# An antibody against the chi subunit of DNA polymerase III

The surface this antibody covers on the bacterial DNA polymerase III subunit chi combines a hydrophobic patch, where a helix meets the strands, with a charged and polar region around the amino terminus and a stretch near the carboxyl end.

The target: MTQVDFYILKEQAKANRYMLACRLVEKIYHQGRRVFIHTVSNEEARHMDRLLWTFRQGSFVPHAQLQDANSAVTPVIIGCGGDAVEESDVLINLTTDVPNFFSRFERVAEVIDKEPELKTAGRERFRFYRDRGYPLNTHEIS

The starting antibody: VH: QVQLVQSGAEVKKPGASVKVSCKASGYTFTRHGIHWVRQAPGQRPEWMGWILPYDGSTKYSQKFQDRVNLTRDTSASTVFMELINLRFEDTAIYYCIRDYDDDPWGQGTLVTVSS VL: EIVLTQSPLSLPVTLGQPASISCRSSQDLSSFLGGSFLNWFQQRPGQSPRRLIYKASNRDSGVPDRFSGSGSGTDFTLRISRVEAEDIGVYYCMQNSRSQKTFGQGTRLEIK

Computed backbone of the complex, before any changes:
Amino acid sequence: MTQVDFYILKEQAKANRYMLACRLVEKIYHQGRRVFIHTVSNEEARHMDRLLWTFRQGSFVPHAQLQDANSAVTPVIIGCGGDAVEESDVLINLTTDVPNFFSRFERVAEVIDKEPELKTAGRERFRFYRDRGYPLNTHEIS
Amino acid sequence: QVQLVQSGAEVKKPGASVKVSCKASGYTFTRHGIHWVRQAPGQRPEWMGWILPYDGSTKYSQKFQDRVNLTRDTSASTVFMELINLRFEDTAIYYCIRDYDDDPWGQGTLVTVSS
Amino acid sequence: EIVLTQSPLSLPVTLGQPASISCRSSQDLSSFLGGSFLNWFQQRPGQSPRRLIYKASNRDSGVPDRFSGSGSGTDFTLRISRVEAEDIGVYYCMQNSRSQKTFGQGTRLEIK
Repeated sequence: MTQVDFYILKEQAKANRYMLACRLVEKIYHQGRRVFIHTVSNEEARHMDRLLWTFRQGSFVPHAQLQDANSAVTPVIIGCGGDAVEESDVLINLTTDVPNFFSRFERVAEVIDKEPELKTAGRERFRFYRDRGYPLNTHEIS
Repeated sequence: QVQLVQSGAEVKKPGASVKVSCKASGYTFTRHGIHWVRQAPGQRPEWMGWILPYDGSTKYSQKFQDRVNLTRDTSASTVFMELINLRFEDTAIYYCIRDYDDDPWGQGTLVTVSS
Repeated sequence: EIVLTQSPLSLPVTLGQPASISCRSSQDLSSFLGGSFLNWFQQRPGQSPRRLIYKASNRDSGVPDRFSGSGSGTDFTLRISRVEAEDIGVYYCMQNSRSQKTFGQGTRLEIK
């Protein structure tokens, strides 16, 4: 029973979707949970990889891109596509579509950035989950 | 207005099976998940599983996964809980619940397992 | 599996006096950006359980002001400021942090 949380960046928010994802990852990791960050491309995956080292001084969240990950020691994995078939705890979705593997996960964090086209894609993903009866929670980020 | 109406009480022997129905009304059946919870006399409620009427997807508790089957009939707006290989400790009231954990409960179905 | 441990399991109280029920979780129930995945239910004699508190501290619709929830992480408390006769029943905590839901053992509230 996948539970879905929408994290919506308000117009006045200083963070973007990548910074918000870093904040979410840190919280989830400290609760002892695993995270898969789903990106549209390997380029975005590399951006998230670098940002997790630098977004906050003193943050030391173990992470790796999917091709480099050892699941026994790496609680945060970054990649694109369904290649992370052994991951089933928390999904952070940085893409514009609902990934077809979403229901394997216990929780999905949908991140909605401020740009108009990203908002439109976010509304489509919200309708997808709502029309199917998945539990939904919404969080506005300022 | 929203209602979940369950089938009547049942008496079963050990080793038999039971199938409890839960008919939904007052809302769009395919837009809400249904949970099943049981409560033995004097005991805490136990979550058994969940079904998504939209496509029939299910998730079961580890305790029950080998003995419980959840199904639905969208044309009848009804979900079914089947529990097989009944034991004395399966004597309980069985509830269907709309959505996550806070929406209407069915009235409950007493299943008694006795020899 | 997340285990919830309630204390006390039996709670005799005098009408008009406060009551307090504890729930401890084997795992941290904090949500990612605030709140906790912990609910409180009341079950009156002969009735199905009714939710009182969700996300540790939010009172459900129609629940009297005398009920309040507090706590975070692994330790949670349900308080009744002034017990009334209608409050007789069993109180359960329940977690929804994981898909496999679990309940506490229950606390039986009864009038002395």

Every structure and every effect on binding described here comes from computation, and none has been measured. Antibody residues carry H: or L: for the heavy or light chain and are numbered sequentially along each; target residues have no prefix. Each variant is built on, and compared with, the incumbent, the best design so far.

## The light-chain loops and their heavy-chain neighbours

H:Tyr100 rests against Met1, Gln3 and Pro135, L:Phe37 against Arg107, and L:Lys101 against Met1. What happens if we change H:tyrosine 100 to aspartate, L:phenylalanine 37 to leucine and L:lysine 101 to alanine?

The modelled interaction gets much weaker, and no reliable binding arrangement emerges. Lost packing around Met1 is a plausible cause, though no single replacement can be blamed.

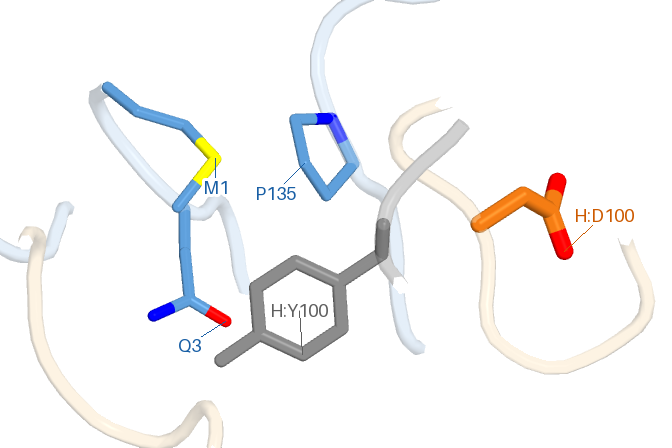
H:Tyrosine 100 to aspartate, overlaid on the earlier pose near Met1, Gln3 and Pro135, with the old side chain gray, the new one orange and target residues blue. Dashes in these pictures mark polar contacts in a single prediction; the text follows the consensus of the predictions, so the two can differ.

H:Asp99 grazes Gly133, L:Leu33 lies on Tyr7 and Leu24, and L:Ser99 touches Met1 and hydrogen-bonds to Glu106. What about H:aspartate 99 to glycine, L:leucine 33 to methionine and L:serine 99 to proline?

This is expected to reduce affinity. Methionine keeps leucine's partners, but proline merely leans on Glu106, the antibody shifts, and L:Ser97 loses its bond to Arg33. Proline has neither a hydroxyl nor a backbone NH to offer Glu106, which may explain the loss.

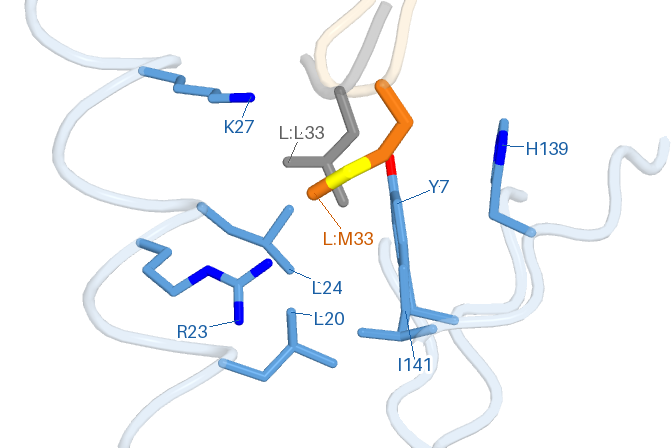
L:Leucine 33 to methionine, near Tyr7, Arg23, Leu24 and Lys27.

Suppose we change L:leucine 33 to arginine, L:phenylalanine 37 to tyrosine and L:serine 97 to methionine. The leucine covers Tyr7 and Leu24, the phenylalanine meets Arg107, and the serine's backbone bonds to Arg33. How does the variant fare?

It is expected to be a far weaker binder, with no dependable placement on the target. One suspect is the charge brought into a hydrophobic patch.

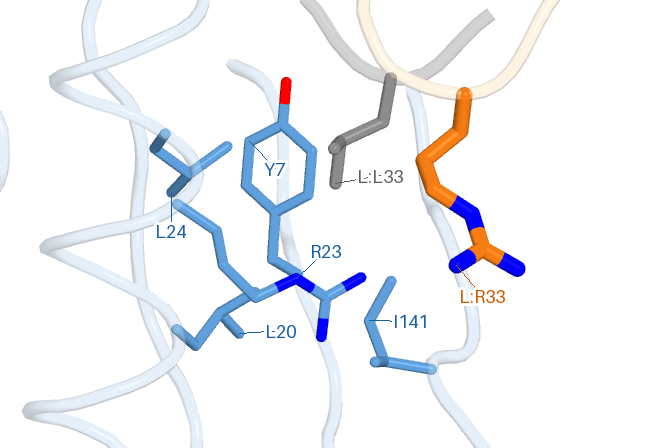
L:Leucine 33 to arginine, overlaid on the earlier pose beside Tyr7, Leu20, Arg23 and Leu24.

L:Gly35 makes no lasting contact with the target. What comes of changing L:glycine 35 to proline?

The replacement is predicted to be helpful, and this variant becomes the incumbent. Proline only brushes His139, but L:Phe32 now reaches Arg33, L:Phe37 reaches Asn137, and L:Ser99 bonds to the Met1 backbone. The bond from L:Ser97 to Arg33 and a salt bridge from L:Arg98 to Asp89 disappear. Proline restricts the backbone, so it may favor a loop shape that fits better.

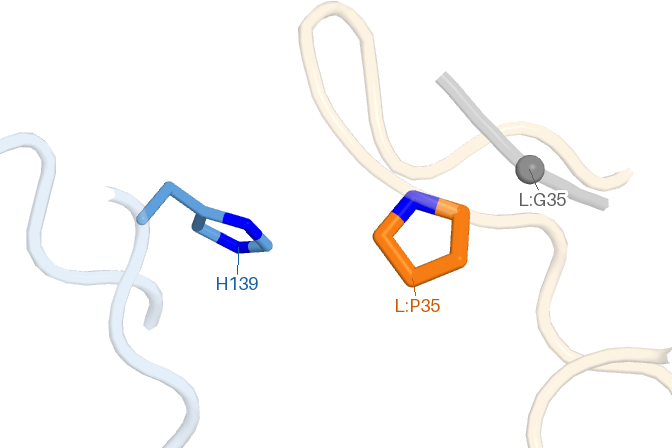
L:Glycine 35 to proline, beside His139.

## The flanks and the polar centre

H:Arg31 forms a salt bridge with Asp131 close to Arg130, H:Tyr54 packs and hydrogen-bonds against Arg132, and L:Ser30 skims Gln31 and Arg107. What do you expect from H:arginine 31 to tyrosine, H:tyrosine 54 to lysine and L:serine 30 to leucine?

Together they are predicted to be very harmful, leaving the complex uncertain. Removing a salt bridge while putting lysine beside Arg132 probably spoils the charge pairing.

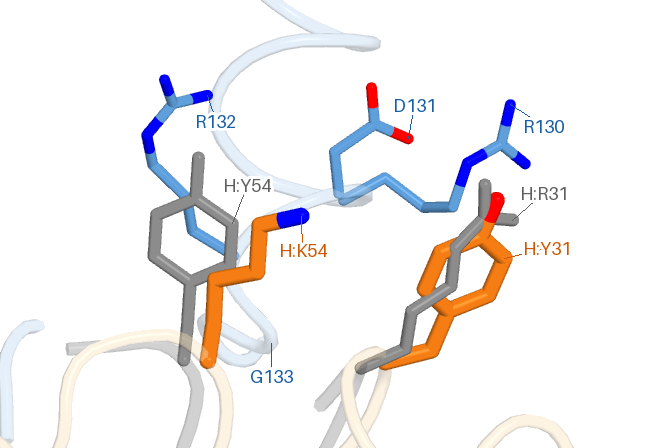
H:Arginine 31 to tyrosine and H:tyrosine 54 to lysine, near Arg130, Asp131 and Arg132.

L:Phe37 lies against Asn137, the L:Asn96 backbone bonds to Gln3, and L:Ser99 bonds to Met1 and Glu106. Where do L:phenylalanine 37 to isoleucine, L:asparagine 96 to aspartate and L:serine 99 to glycine take us?

The modelled interaction gets weaker. Isoleucine finds no steady partner, while aspartate and glycine only graze Gln3 and Met1, respectively. The missing hydrogen bonds are a likely cause.

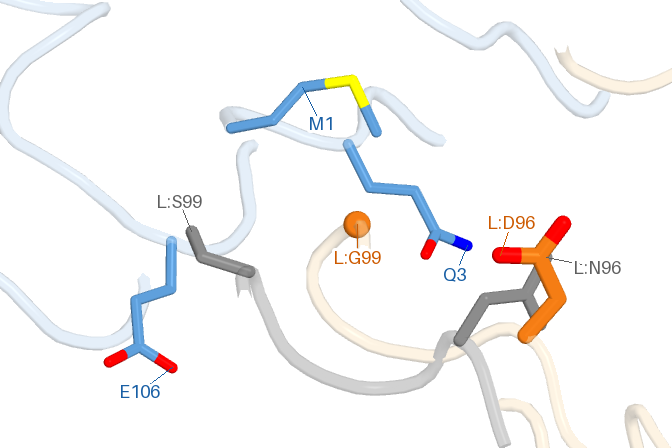
L:Serine 99 to glycine and L:asparagine 96 to aspartate, with Met1, Gln3 and Glu106.

L:Leu29 has no consistent partner on the target. What does changing L:leucine 29 to valine do?

It is expected to enhance affinity, and is carried forward. Valine also stays off the target, but its neighbours L:Asp28 and L:Ser30 gain hydrogen bonds to Gln31. The shorter, beta-branched side chain seems to reposition the loop.

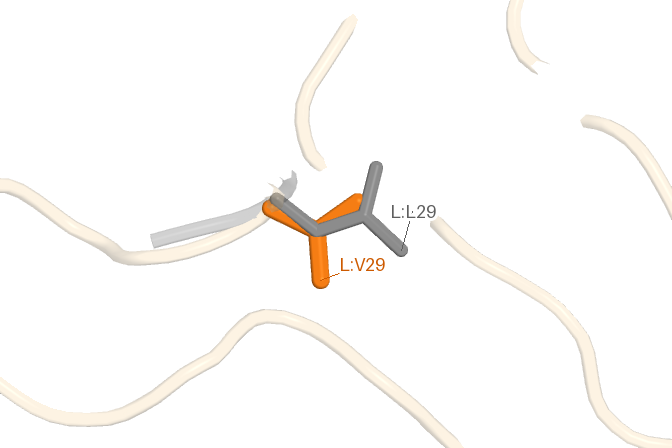
L:Leucine 29 to valine, with no target residue close enough to draw.

H:Thr30 lightly touches Asp131 through Gly133, H:Tyr100 now covers Pro135 and bonds to Asn137, and L:Gly34 skims His139. What follows from H:threonine 30 to serine, H:tyrosine 100 to glutamate and L:glycine 34 to arginine?

This combination is expected to reduce affinity sharply, and gives no trustworthy pose. As with aspartate earlier, an acid may be a poor substitute for the tyrosine ring, although the bulky arginine could also disrupt its own loop.

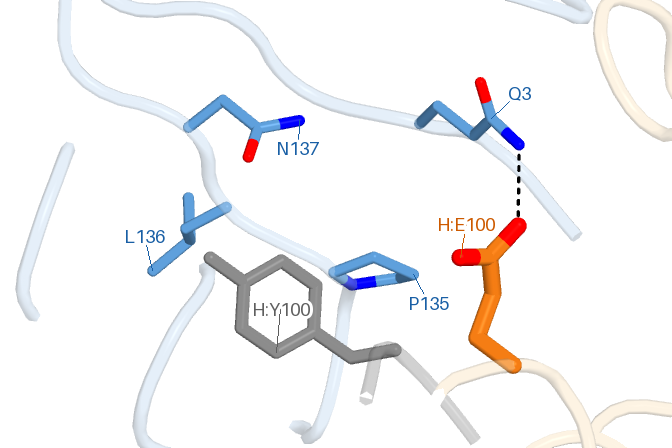
H:Tyrosine 100 to glutamate, among Gln3, Pro135, Leu136 and Asn137.

## Around Gln3, Arg33 and Arg107

L:Pro35 brushes His139, L:Ser97 sits loosely by Gln3, Arg33 and Arg107, and L:Arg98 lies against Arg33 despite their like charges. How about L:proline 35 to lysine, L:serine 97 to leucine and L:arginine 98 to glycine?

The variant is expected to be a much weaker binder, and its contacts cannot be assigned with confidence. Removing a proline and adding a glycine may loosen both loops.

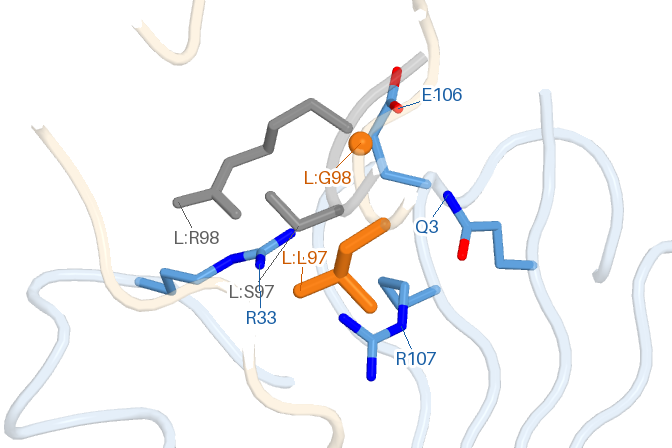
L:Arginine 98 to glycine and L:serine 97 to leucine, overlaid on the earlier pose near Gln3, Arg33, Glu106 and Arg107.

L:Ser31 bonds to Tyr7 through its backbone, while L:Ser97 still only grazes Gln3, Arg33 and Arg107. What if we change L:serine 31 to alanine and L:serine 97 to glutamine?

The modelled interaction gets stronger, and both replacements join the incumbent. Alanine preserves the Tyr7 bond, which needs no hydroxyl. Glutamine bonds to Gln3 and Arg107 through its backbone and to Arg33 through its side chain, though L:Phe32 leaves Arg33. The longer polar side chain plausibly helps, but alanine may contribute too.

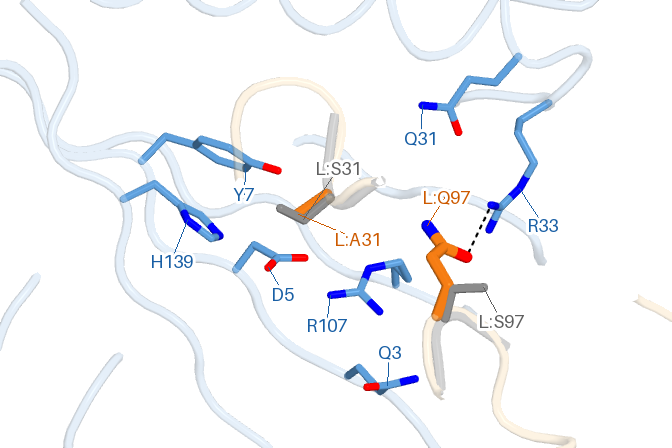
L:Serine 97 to glutamine and L:serine 31 to alanine, with Gln3, Tyr7, Arg33 and Arg107.

With L:Gln97 bonded to Gln3, Arg33 and Arg107, how does L:glutamine 97 to threonine compare?

It is predicted to be harmful. Threonine bonds to Arg107 but gives up the bonds to Gln3 and Arg33. This lone replacement suggests that glutamine's reach matters as well as its polarity.

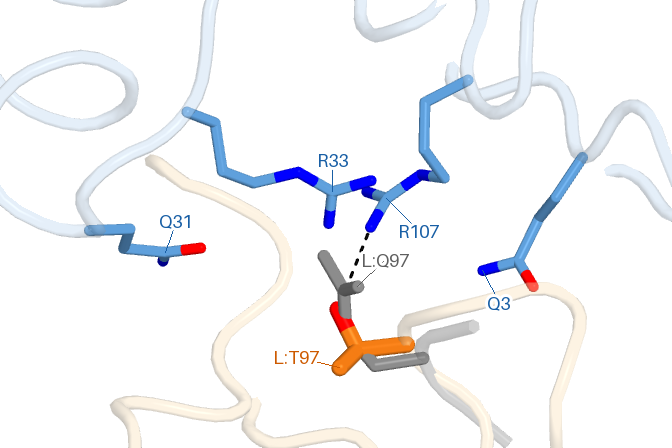
L:Glutamine 97 to threonine, near Gln3, Gln31, Arg33 and Arg107.

## Beside Tyr134 and Asn137

H:Ser57 holds no stable contact with the target. What is the effect of H:serine 57 to glutamate?

Predicted affinity stays about the same, so the incumbent stands. Glutamate gains a hydrogen bond to Tyr134, perhaps offset by the cost of drawing a charged group out of water.

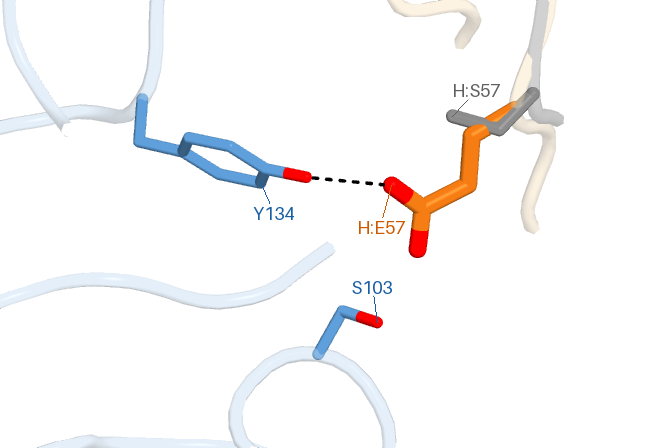
H:Serine 57 to glutamate, near Ser103 and Tyr134.

Now combine H:serine 57 to glutamate with H:aspartate 102 to phenylalanine and L:phenylalanine 37 to leucine. Neither heavy-chain residue steadily touches the target, while L:Phe37 rests on Arg107 and Asn137. Which way does it go?

The variant is expected to be a stronger binder and becomes the incumbent. Glutamate again bonds to Tyr134, H:Phe102 finds no lasting contact, and leucine just skims Arg107. Elsewhere, L:Arg98 takes over the Glu106 salt bridge from H:Lys59, and the L:Ser30 backbone bonds to Gln31. Since glutamate alone is neutral, the gain probably needs at least one of the other replacements, though their own contacts do not explain it.

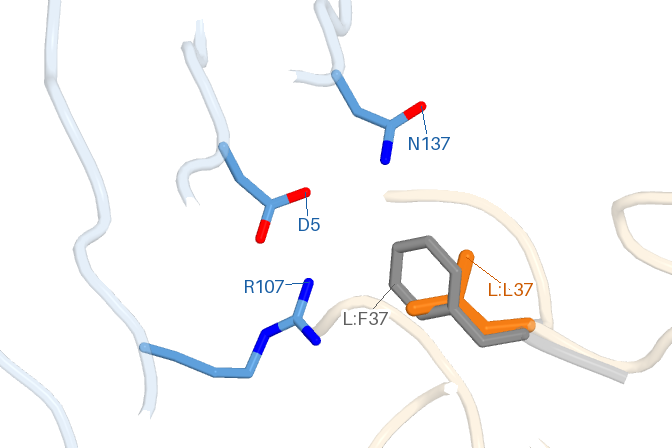
L:Phenylalanine 37 to leucine, with Asp5, Arg107 and Asn137.

## The helix bearing Lys27 and Gln31

L:Phe32 nestles among Lys27, Ile28, Gln31, Val90 and Arg107. What would you predict for L:phenylalanine 32 to proline?

It is predicted to be harmless but no improvement, and is not kept. Proline still meets Ile28 and Arg107, and its backbone bonds to Tyr7 in place of L:Ala31. A new salt bridge from L:Asp28 to Lys27 may help compensate for lost packing.

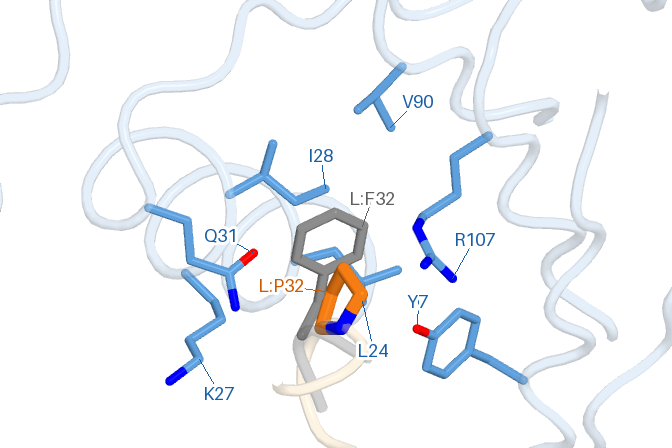
L:Phenylalanine 32 to proline, among Tyr7, Lys27, Ile28, Gln31, Val90 and Arg107.

L:Ser30 bonds to Gln31 through both backbone and side chain. What happens with L:serine 30 to aspartate?

The modelled interaction is essentially unchanged, and serine stays. Aspartate keeps the backbone bond but trades the side-chain bond for a salt bridge with Lys27. With further hydrogen bonds reshuffled around Gln3 and Gln31, gains and losses appear to cancel.

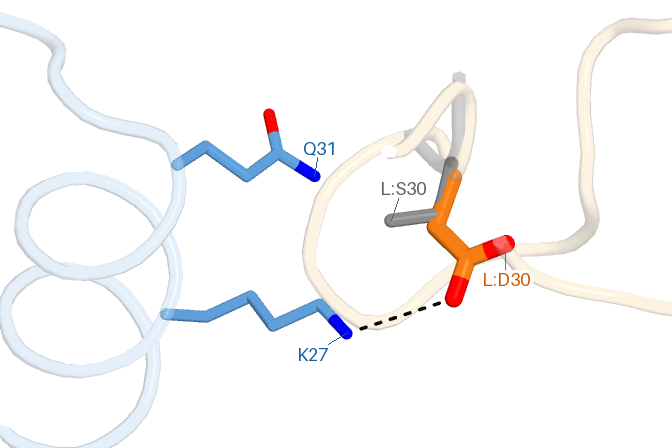
L:Serine 30 to aspartate, beside Lys27 and Gln31.

The ring of L:Phe32 still spans Lys27, Ile28, Gln31, Val90 and Arg107. How does L:phenylalanine 32 to leucine turn out?

It is expected to reduce affinity greatly. Like proline, leucine retains Ile28 and Arg107, and the backbone bond to Tyr7 moves, this time to L:Leu33. Here, however, L:Asp28 and L:Ser30 lose hydrogen bonds to Gln31, and no salt bridge appears. The difference probably lies in the surrounding loop, since both replacements remove the aromatic ring.

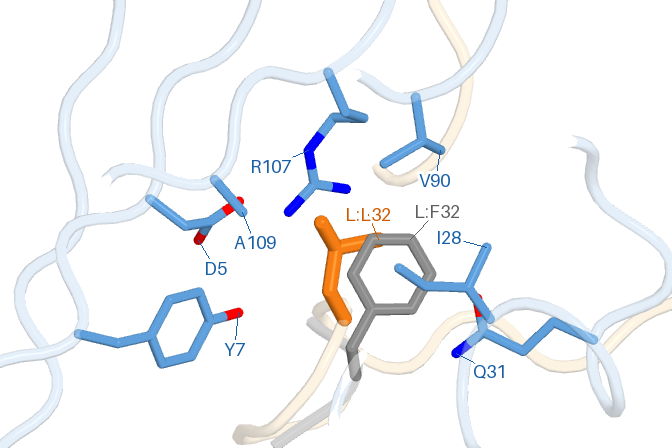
L:Phenylalanine 32 to leucine, among Tyr7, Ile28, Gln31, Val90 and Arg107.

## The whole interface

The best design carries H:Glu57, H:Phe102, L:Val29, L:Ala31, L:Pro35, L:Leu37 and L:Gln97. It is expected to be a far stronger binder than the starting antibody, and its interface is modelled with confidence.

Its sequence: VH: QVQLVQSGAEVKKPGASVKVSCKASGYTFTRHGIHWVRQAPGQRPEWMGWILPYDGETKYSQKFQDRVNLTRDTSASTVFMELINLRFEDTAIYYCIRDYDFDPWGQGTLVTVSS VL: EIVLTQSPLSLPVTLGQPASISCRSSQDVSAFLGPSLLNWFQQRPGQSPRRLIYKASNRDSGVPDRFSGSGSGTDFTLRISRVEAEDIGVYYCMQNQRSQKTFGQGTRLEIK

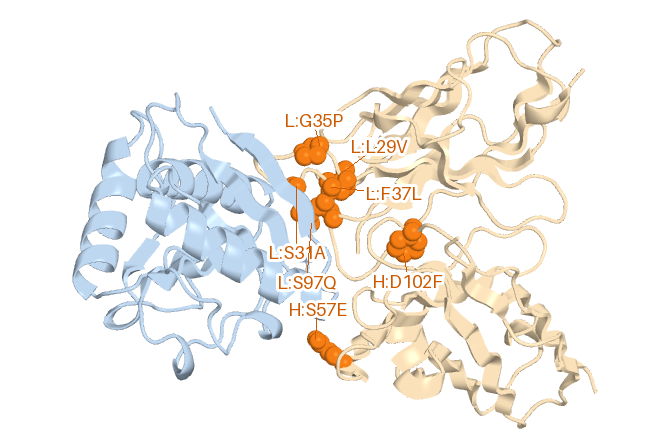
The whole final complex, with the target pale blue, the binder pale orange and side chains that differ from the start as orange spheres.

So what does this target want? On the patch formed by Tyr7, Leu24, Ile28 and Val90, the predictions favor nonpolar side chains, L:Phe32 and L:Leu33, in a loop that also hydrogen-bonds to Gln31. L:Val29 and L:Pro35 appear to help by shaping that loop.

In the polar centre, they favor the long amide of L:Gln97 reaching Arg33, and the small hydrogen-bond donor L:Ser99 at Glu106, with L:Arg98 alongside. On the heavy chain, the favored design retains aromatic H:Tyr100 on Pro135 and Asn137, H:Tyr54 on Arg132, and positive H:Arg31 at Asp131, although these are tested only in combinations.

The predictions argue against leucine at L:32 and threonine at L:97. Less directly, they discourage acids at H:100, positive charges at L:33 or H:54, and proline or glycine at L:99. An extra hydrogen bond or salt bridge need not raise predicted affinity, so judge each replacement by what happens to its neighbours as well.